Side-chain changes in a nanobody modelled against Oceanispirochaeta thioredoxin

Target, thioredoxin: MTDLKDMQEIQDLMSSDGFHLFYLSRPACGVCTAVKEKVLVLLEDFPHIDSYYVNLDLVPEAAGQFSIFTIPAILLYVNGSEYVREARYLSITDLEHQIRRPYELAFNPS

Starting binder, a 114-residue nanobody: DVQLQESGGGLVQAGGSLRLSCAASGSFSSFFLMGWWRQAPGKEREFVARIMGGSQTFLADSVKGRFTISIDSAENTLALQMNRLKPEDTAVYYCFAINSSEYWGQGTQVTVSS

Computed backbone of the complex, before any changes:
Amino acid sequence: MTDLKDMQEIQDLMSSDGFHLFYLSRPACGVCTAVKEKVLVLLEDFPHIDSYYVNLDLVPEAAGQFSIFTIPAILLYVNGSEYVREARYLSITDLEHQIRRPYELAFNPS
Amino acid sequence: DVQLQESGGGLVQAGGSLRLSCAASGSFSSFFLMGWWRQAPGKEREFVARIMGGSQTFLADSVKGRFTISIDSAENTLALQMNRLKPEDTAVYYCFAINSSEYWGQGTQVTVSS
């Protein structure tokens, strides 16, 4: 995951073409490290998804801009539109199902 | 509620061309992806082409160099230009479009005679 450090960079990426996954967390979040590791393993199956870590201690305005009320949170943006929003009770299986269909149609149609 | 409608199918001789169109009841700007699949008799649906973000195209190897996918934003239509048609291209062609939901047209028959 690429660390994002300012809101303008986040906004530029979320409006860009392609698949952009944002992982929003805080260093003090005890469960966030374990969830992040599971998301990294999942993303090994999706090499065309660019992923970003947003530390809400460093970019606090991102919580308000994305309406994030609980952490960890995951946003998937596809060509400037929000496709996936998951928070708190992240199911890696549900996340995979939400990502896989549009990803396969975009990059590996068969 | 989105409705997709294909048109432009028909009978054509090998080596000929057809242009398929797909109209939507809503704006195409709401979709991540639009494209075409086909189904020949006795076979599963096969991917043909898709367009993402209005310009990022991907075509199946079997149609590369012969088919072109495009969007006419003025007419709000998706098009598939099919050139140098072969009997193996005979199928029902389906338009599809995807946002948080997946939408399919009813299909249009393309028949390529030898």

The site on the target comprised helix residues Arg101, Pro102, Leu105, Ala106 and Phe107, strand residues Phe19, Val78, Glu82 and Tyr83, and loop residues Asp17, Asn79, Pro109 and Ser110. The nanobody met it with its three variable loops (CDR1 to CDR3) and part of its framework. Numbering is sequential along each chain and follows no antibody scheme.

All structures and binding effects came from computation, not measurement. Every change was made in the binder, and each step was compared with the incumbent, the best design up to that point. Changes came in pairs, so the explanations offered are inferences.

Step 1. Glycine 53 (CDR2) was changed to proline and asparagine 99 (CDR3) to glycine. The original residues only grazed target Asn79 and Tyr83, respectively. Predicted binding was weaker than the incumbent's. No reliable pose emerged. Proline restricts a backbone and glycine loosens it, so either could have disturbed a loop.

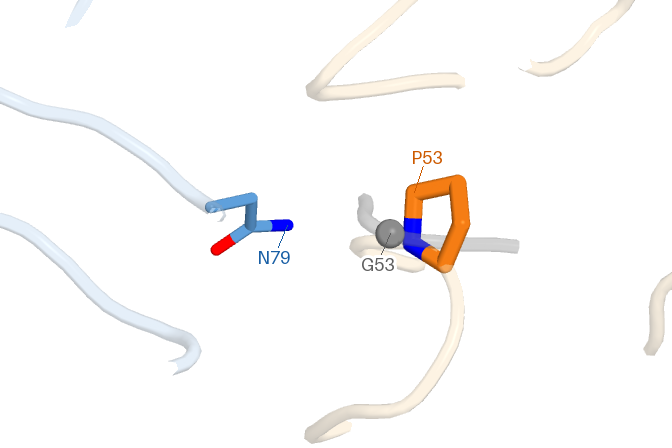
Glycine 53 to proline near target Asn79, with the old side chain gray, the new one orange and target residues blue, as in all close-ups. In every panel, a dashed line is a polar contact in that particular model; the description keeps to bonds found in a majority of the models.

Step 2. Arginine 50 (CDR2) was changed to glutamate and phenylalanine 96 (CDR3) to tyrosine. Arg50 packed against target Ala106 and hydrogen-bonded to its backbone, while Phe96 brushed target Leu105. Versus the incumbent, this variant was predicted to be the weaker binder. Its placement was uncertain. Arginine can donate hydrogen bonds to exposed carbonyls near a helix end, whereas glutamate would tend to repel them.

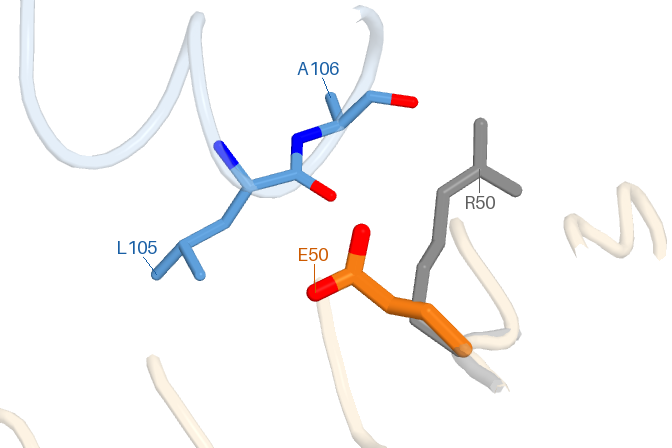
Arginine 50 to glutamate, overlaid on the incumbent's pose, with target Leu105 and Ala106.

Step 3. Isoleucine 98 and serine 100, both in CDR3, were each changed to tyrosine. Ile98 rested on target Leu105, and Ser100 scarcely reached target Tyr83. In simulations, the variant was predicted to bind far more favorably, and it became the incumbent. Tyr98 spread across target Arg101, Pro102 and Leu105, while Tyr100 packed on target Tyr83 and hydrogen-bonded to its backbone. Elsewhere, binder Trp37 and Gln56 gained hydrogen bonds to the target's Ser110 backbone and Asn79, respectively. The two rings probably covered helix and strand surface that the smaller residues had left open.

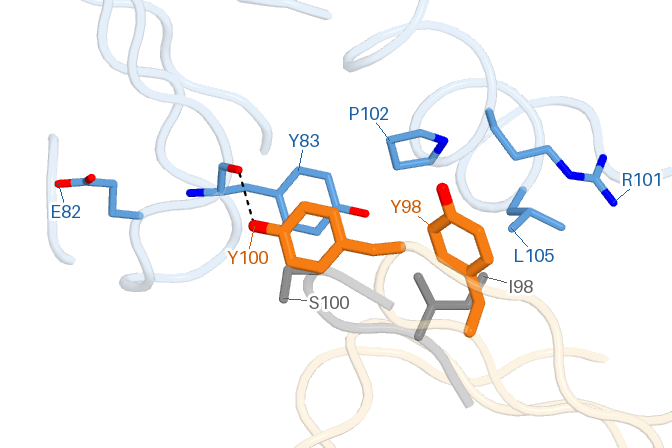
Isoleucine 98 and serine 100 to tyrosine, with target Tyr83, Arg101, Pro102 and Leu105.

Step 4. Leucine 33 (CDR1) was changed to aspartate and phenylalanine 96 to isoleucine. Both packed on target Leu105 in the incumbent. With these changes, the binder was predicted to underperform it by a wide margin. The complex could not be modelled with confidence. A carboxylate beside leucine is costly to bury, and isoleucine may have fitted less well than the ring.

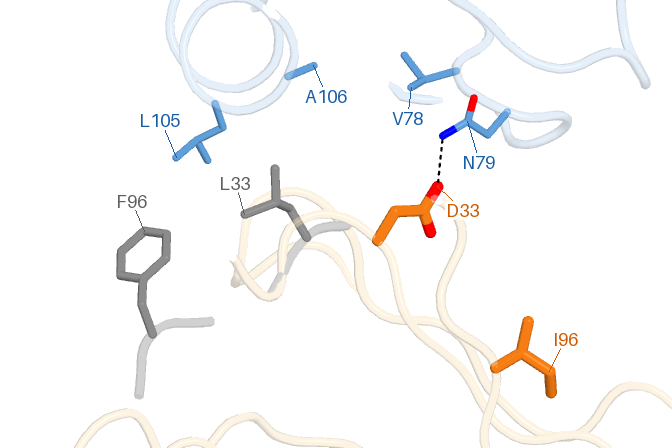
Leucine 33 to aspartate and phenylalanine 96 to isoleucine, with target Leu105 and Ala106.

Step 5. Arginine 50 was changed to valine and glutamine 56 (CDR2) to tyrosine. Arg50 now hydrogen-bonded to the backbone of target Leu105 and Ala106, and Gln56 to target Asp17 and Asn79. Modelled recognition of the target was much poorer. No dependable binding mode was found. Valine's side chain cannot form hydrogen bonds, and tyrosine was unlikely to reproduce those of glutamine's amide.

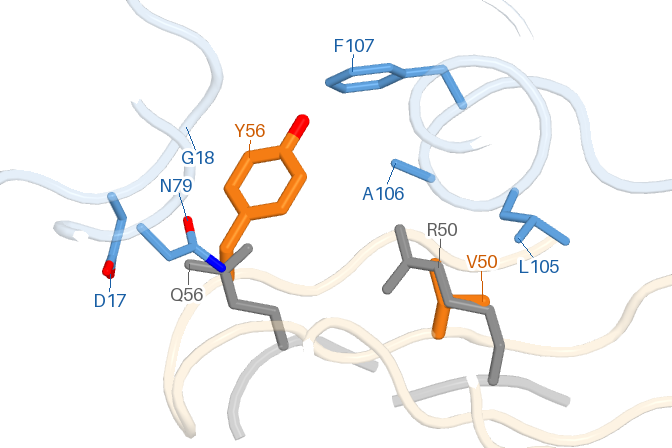
Arginine 50 to valine and glutamine 56 to tyrosine, with target Asp17, Asn79, Leu105 and Ala106.

Step 6. Arginine 50 was changed to proline and tyrosine 98 to histidine. The former held the backbone of target Leu105 and Ala106, and the latter covered target Arg101, Pro102 and Leu105. The variant showed much poorer predicted binding. Its pose was unresolved. Proline offers no donor, and histidine's smaller, more polar ring presumably covered the helix less well.

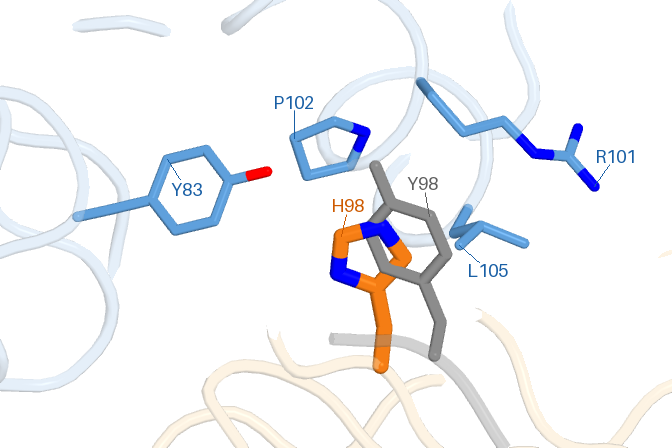
Tyrosine 98 to histidine, with target Tyr83, Arg101, Pro102 and Leu105.

Step 7. Arginine 50 was changed to leucine and glycine 53 to serine. Arg50 bonded to the target's helix backbone, and Gly53 lay at the fringe of target Asn79. Against the incumbent, computed binding was far weaker. Again no trustworthy pose resulted. Nonpolar bulk apparently could not replace arginine's hydrogen bonds, although serine may also have strained the loop.

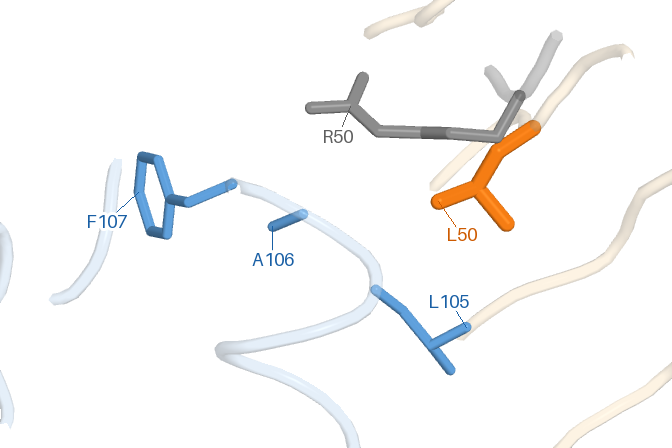
Arginine 50 to leucine, with target Leu105, Ala106 and Phe107.

Step 8. Phenylalanine 32 (CDR1) was changed to leucine and glycine 54 (CDR2) to lysine. Phe32 touched target Phe19, Val78, Tyr83 and Pro102, whereas Gly54 had no lasting contact. The variant was predicted to be the stronger binder, and both changes were carried forward. Leu32 kept all those partners except Phe19, Lys54 made no steady contact, and binder Phe47 gained packing on target Ser110. Leucine may have fitted the nonpolar patch more easily, but the contacts did not clearly explain the gain.

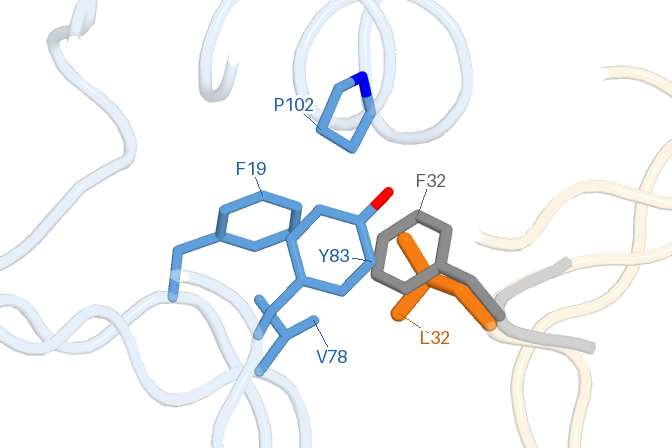
Phenylalanine 32 to leucine, with target Phe19, Val78, Tyr83 and Pro102.

Step 9. Leucine 33 was changed to methionine and glutamine 56 to alanine. Leu33 lay against target Leu105, and Gln56 hydrogen-bonded to target Asp17 and Asn79. In simulations of the complex, the variant was predicted to bind less favorably than the incumbent. Met33 reached target Ala106 as well as Leu105, but Ala56 only skimmed Asn79, and binder Phe47 left target Ser110. The lost hydrogen bonds probably outweighed the added packing.

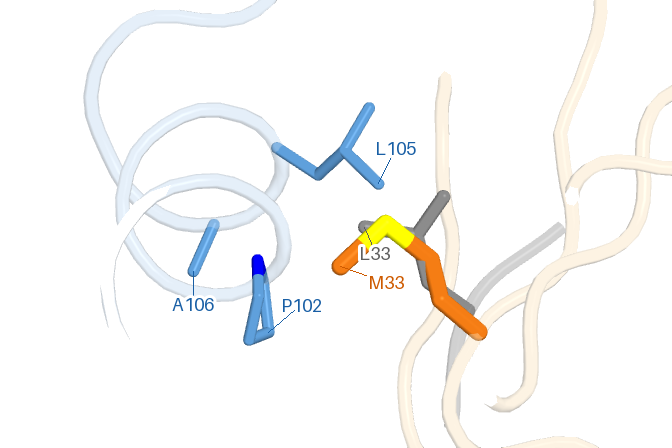
Leucine 33 to methionine, with target Pro102, Leu105 and Ala106.

Step 10. Phenylalanine 58 (CDR2) was changed to leucine and glutamate 102 (CDR3) to aspartate. Phe58 packed on target Pro109, and Glu102 formed a salt bridge with target Arg101. With this pair in place, the binder was predicted to outperform the incumbent, which it replaced. Leu58 and Asp102 preserved those interactions, while binder Arg50 lost its bond to the target's Leu105 backbone. Smaller side chains of like character evidently sufficed, but the contacts left the improvement unexplained.

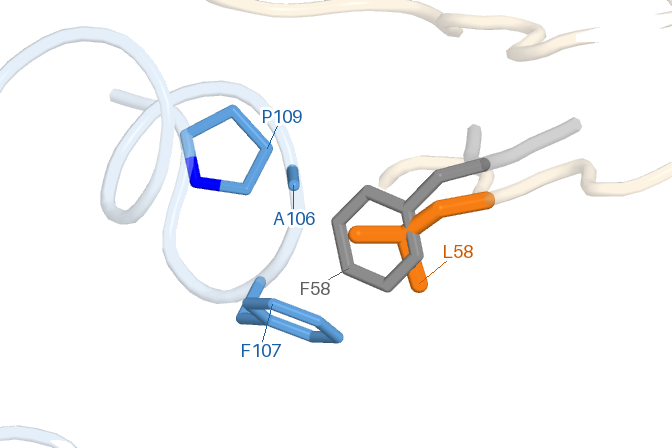
Phenylalanine 58 to leucine, with target Ala106, Phe107 and Pro109.

Step 11. Leucine 32 was changed to arginine and tyrosine 98 to tryptophan. Leu32 sat on target Val78, Tyr83 and Pro102. Tyr98 lay on the target helix and by now also hydrogen-bonded to target Tyr83. Predicted recognition was far poorer. The variant could not be placed reliably. Arginine brought charge to a largely nonpolar patch, and tryptophan may have been too bulky.

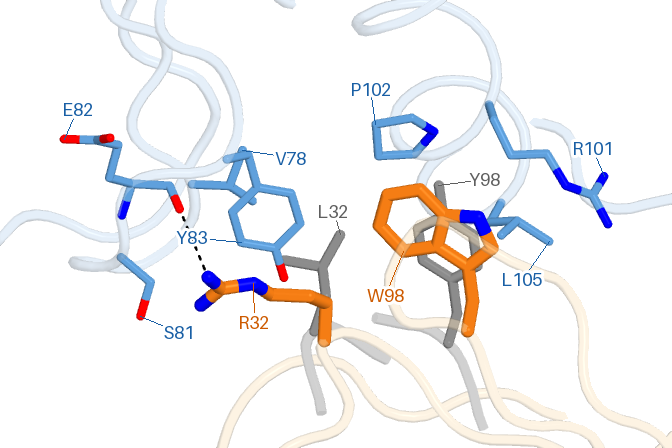
Leucine 32 to arginine and tyrosine 98 to tryptophan, with target Val78, Tyr83, Pro102 and Leu105.

Step 12. Arginine 50 was changed to lysine and aspartate 102 to histidine. Arg50 bonded to the backbone of target Ala106, and Asp102 paired with target Arg101. The variant showed much poorer computed binding. No convincing pose was obtained. Histidine removed the charge needed for the salt bridge, and lysine, though positive, lacks arginine's flat array of donors.

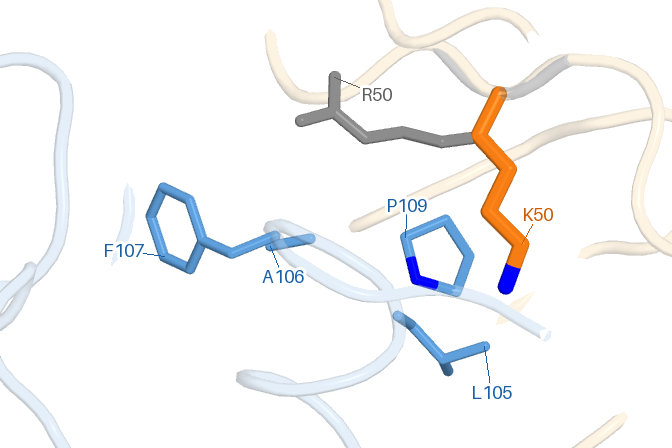
Arginine 50 to lysine, overlaid on the incumbent's pose, with target Leu105, Ala106 and Phe107.

Step 13. Tyrosine 98 was changed to leucine and tyrosine 100 to valine. Both hydrogen-bonded to target Tyr83, with Tyr100 also packing on it and Tyr98 on the helix. Predicted binding was far weaker than the incumbent's. Leu98 retained target Pro102 and Leu105 but lost Arg101 and the hydrogen bond, and Val100 hardly met Tyr83. A new backbone bond from binder Asn99 to that residue apparently could not make up for the missing rings.

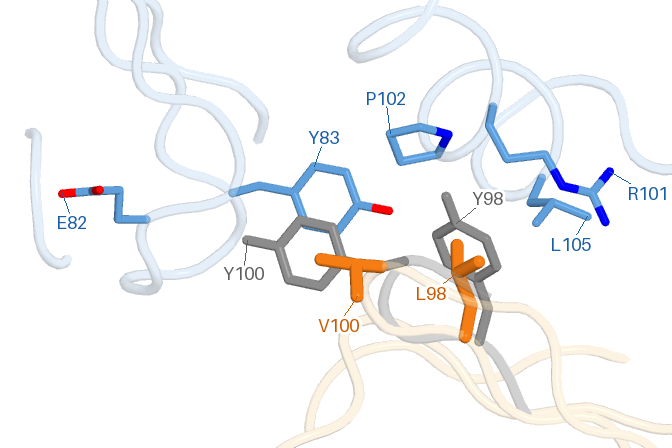
Tyrosine 98 to leucine and tyrosine 100 to valine, with target Tyr83, Arg101, Pro102 and Leu105.

Step 14. Arginine 50 was changed to alanine and tyrosine 100 to lysine. They had packed on and hydrogen-bonded to target Ala106 and Tyr83, respectively. The variant was expected to be much the weaker binder. Ala50 made no stable contact, and Lys100 kept only a bond from its own backbone to Tyr83. CDR2 gained packing on target Val78, Asn79 and Gly80 but lost Pro109, suggesting that the loop shifted without its arginine anchor.

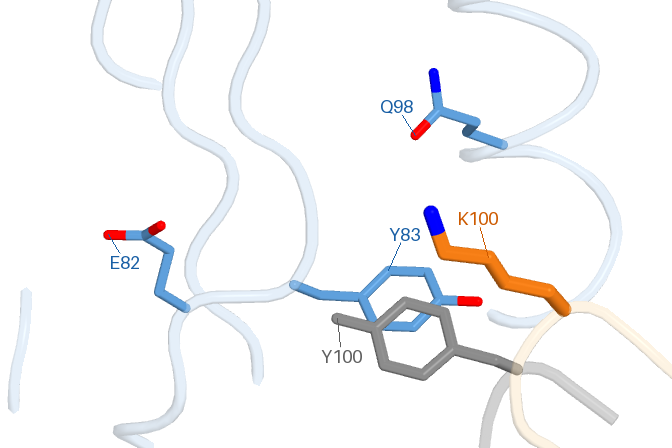
Tyrosine 100 to lysine, with target Glu82, Tyr83 and Gln98.

Step 15. Leucine 32 was changed to lysine and tyrosine 100 to serine. Both packed on target Tyr83, and Leu32 also met target Val78 and Pro102. In simulations, the variant was predicted to bind far less favorably. Lys32 hydrogen-bonded to the target's Glu82 backbone and to Tyr83 but gave up Val78 and Pro102, while Ser100 disengaged. The new polar bonds seemingly did not repay the lost packing.

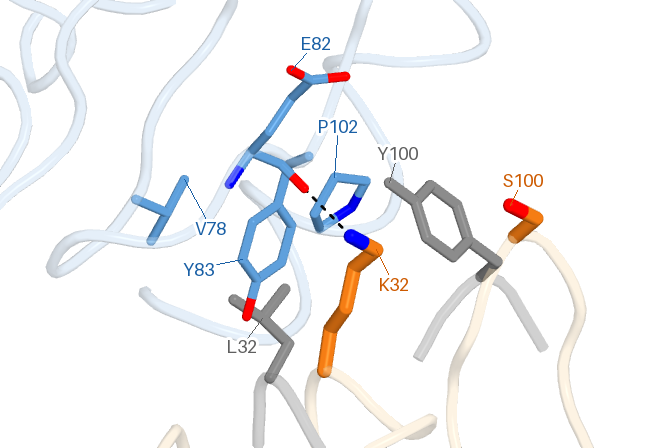
Leucine 32 to lysine and tyrosine 100 to serine, with target Val78, Glu82, Tyr83 and Pro102.

Step 16. Phenylalanine 96 was changed to aspartate and tyrosine 98 to phenylalanine. Both packed on target Leu105, and Tyr98 also hydrogen-bonded to target Tyr83. The altered binder was predicted to fall well short of the incumbent. Asp96 held no steady contact, and Phe98 kept the helix packing without the hydrogen bond. Binder Trp37 also left target Leu105, and Arg50 lost its bond to target Ala106. The missing hydroxyl, the charge near Leu105 or both could have been responsible.

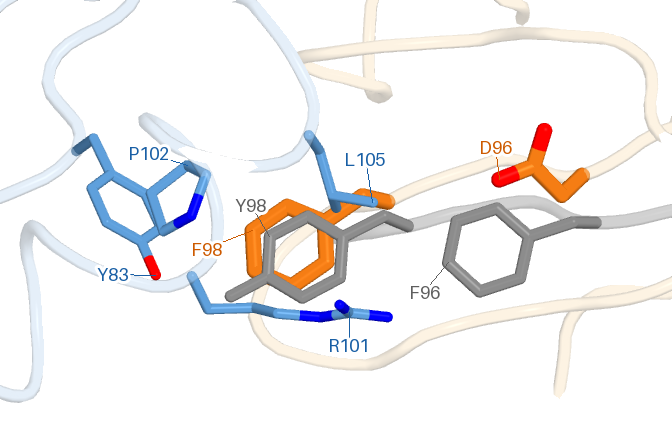
Phenylalanine 96 to aspartate and tyrosine 98 to phenylalanine, with target Tyr83, Arg101, Pro102 and Leu105.

Step 17. Glutamine 56 was changed to histidine and tyrosine 98 to methionine. Gln56 hydrogen-bonded to target Asp17 and Asn79, and Tyr98 linked the target helix to Tyr83. Modelled recognition was much poorer. His56 still bonded to Asp17 but merely packed on Asn79. Met98 kept the helix contacts without the hydrogen bond, and binder Tyr100 lost its bond to the backbone of target Tyr83. Despite new backbone bonds elsewhere, similar packing seemed insufficient without the original polar contacts.

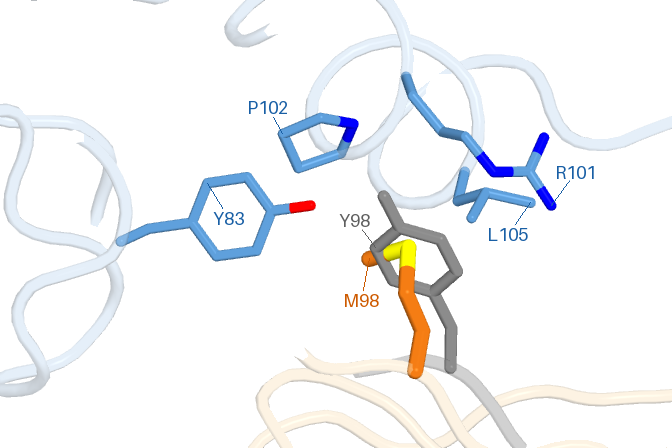
Tyrosine 98 to methionine, with target Tyr83, Arg101, Pro102 and Leu105.

The best design overall came from step 10 and carried Leu32, Lys54, Leu58, Tyr98, Tyr100 and Asp102. It was predicted to bind far better than the starting nanobody, with a confidently modelled interface.

Final binder: DVQLQESGGGLVQAGGSLRLSCAASGSFSSFLLMGWWRQAPGKEREFVARIMGKSQTLLADSVKGRFTISIDSAENTLALQMNRLKPEDTAVYYCFAYNYSDYWGQGTQVTVSS

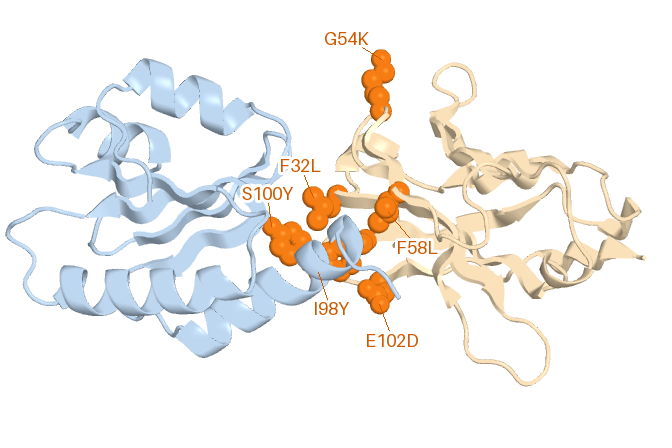
The final complex, with the target pale blue, the binder pale orange and side chains that differ from the start as orange spheres.

Although no change was tested alone, the predictions favored tyrosines at binder positions 98 and 100, the first covering the target helix and both hydrogen-bonding to target Tyr83. They also favored arginine at 50 against the target's Ala106 backbone, glutamine at 56 for target Asp17 and Asn79, and an acid at 102 opposite target Arg101. Nonpolar side chains suited the rest: Leu32 on target Val78, Tyr83 and Pro102, Leu33 and Phe96 on target Leu105, and Leu58 with framework Trp37 and Phe47 around target Pro109. The predictions argued against placing charge at binder positions 32, 33 or 96, and against replacing Gly53, Arg50, Gln56 or either tyrosine, even with a close chemical relative.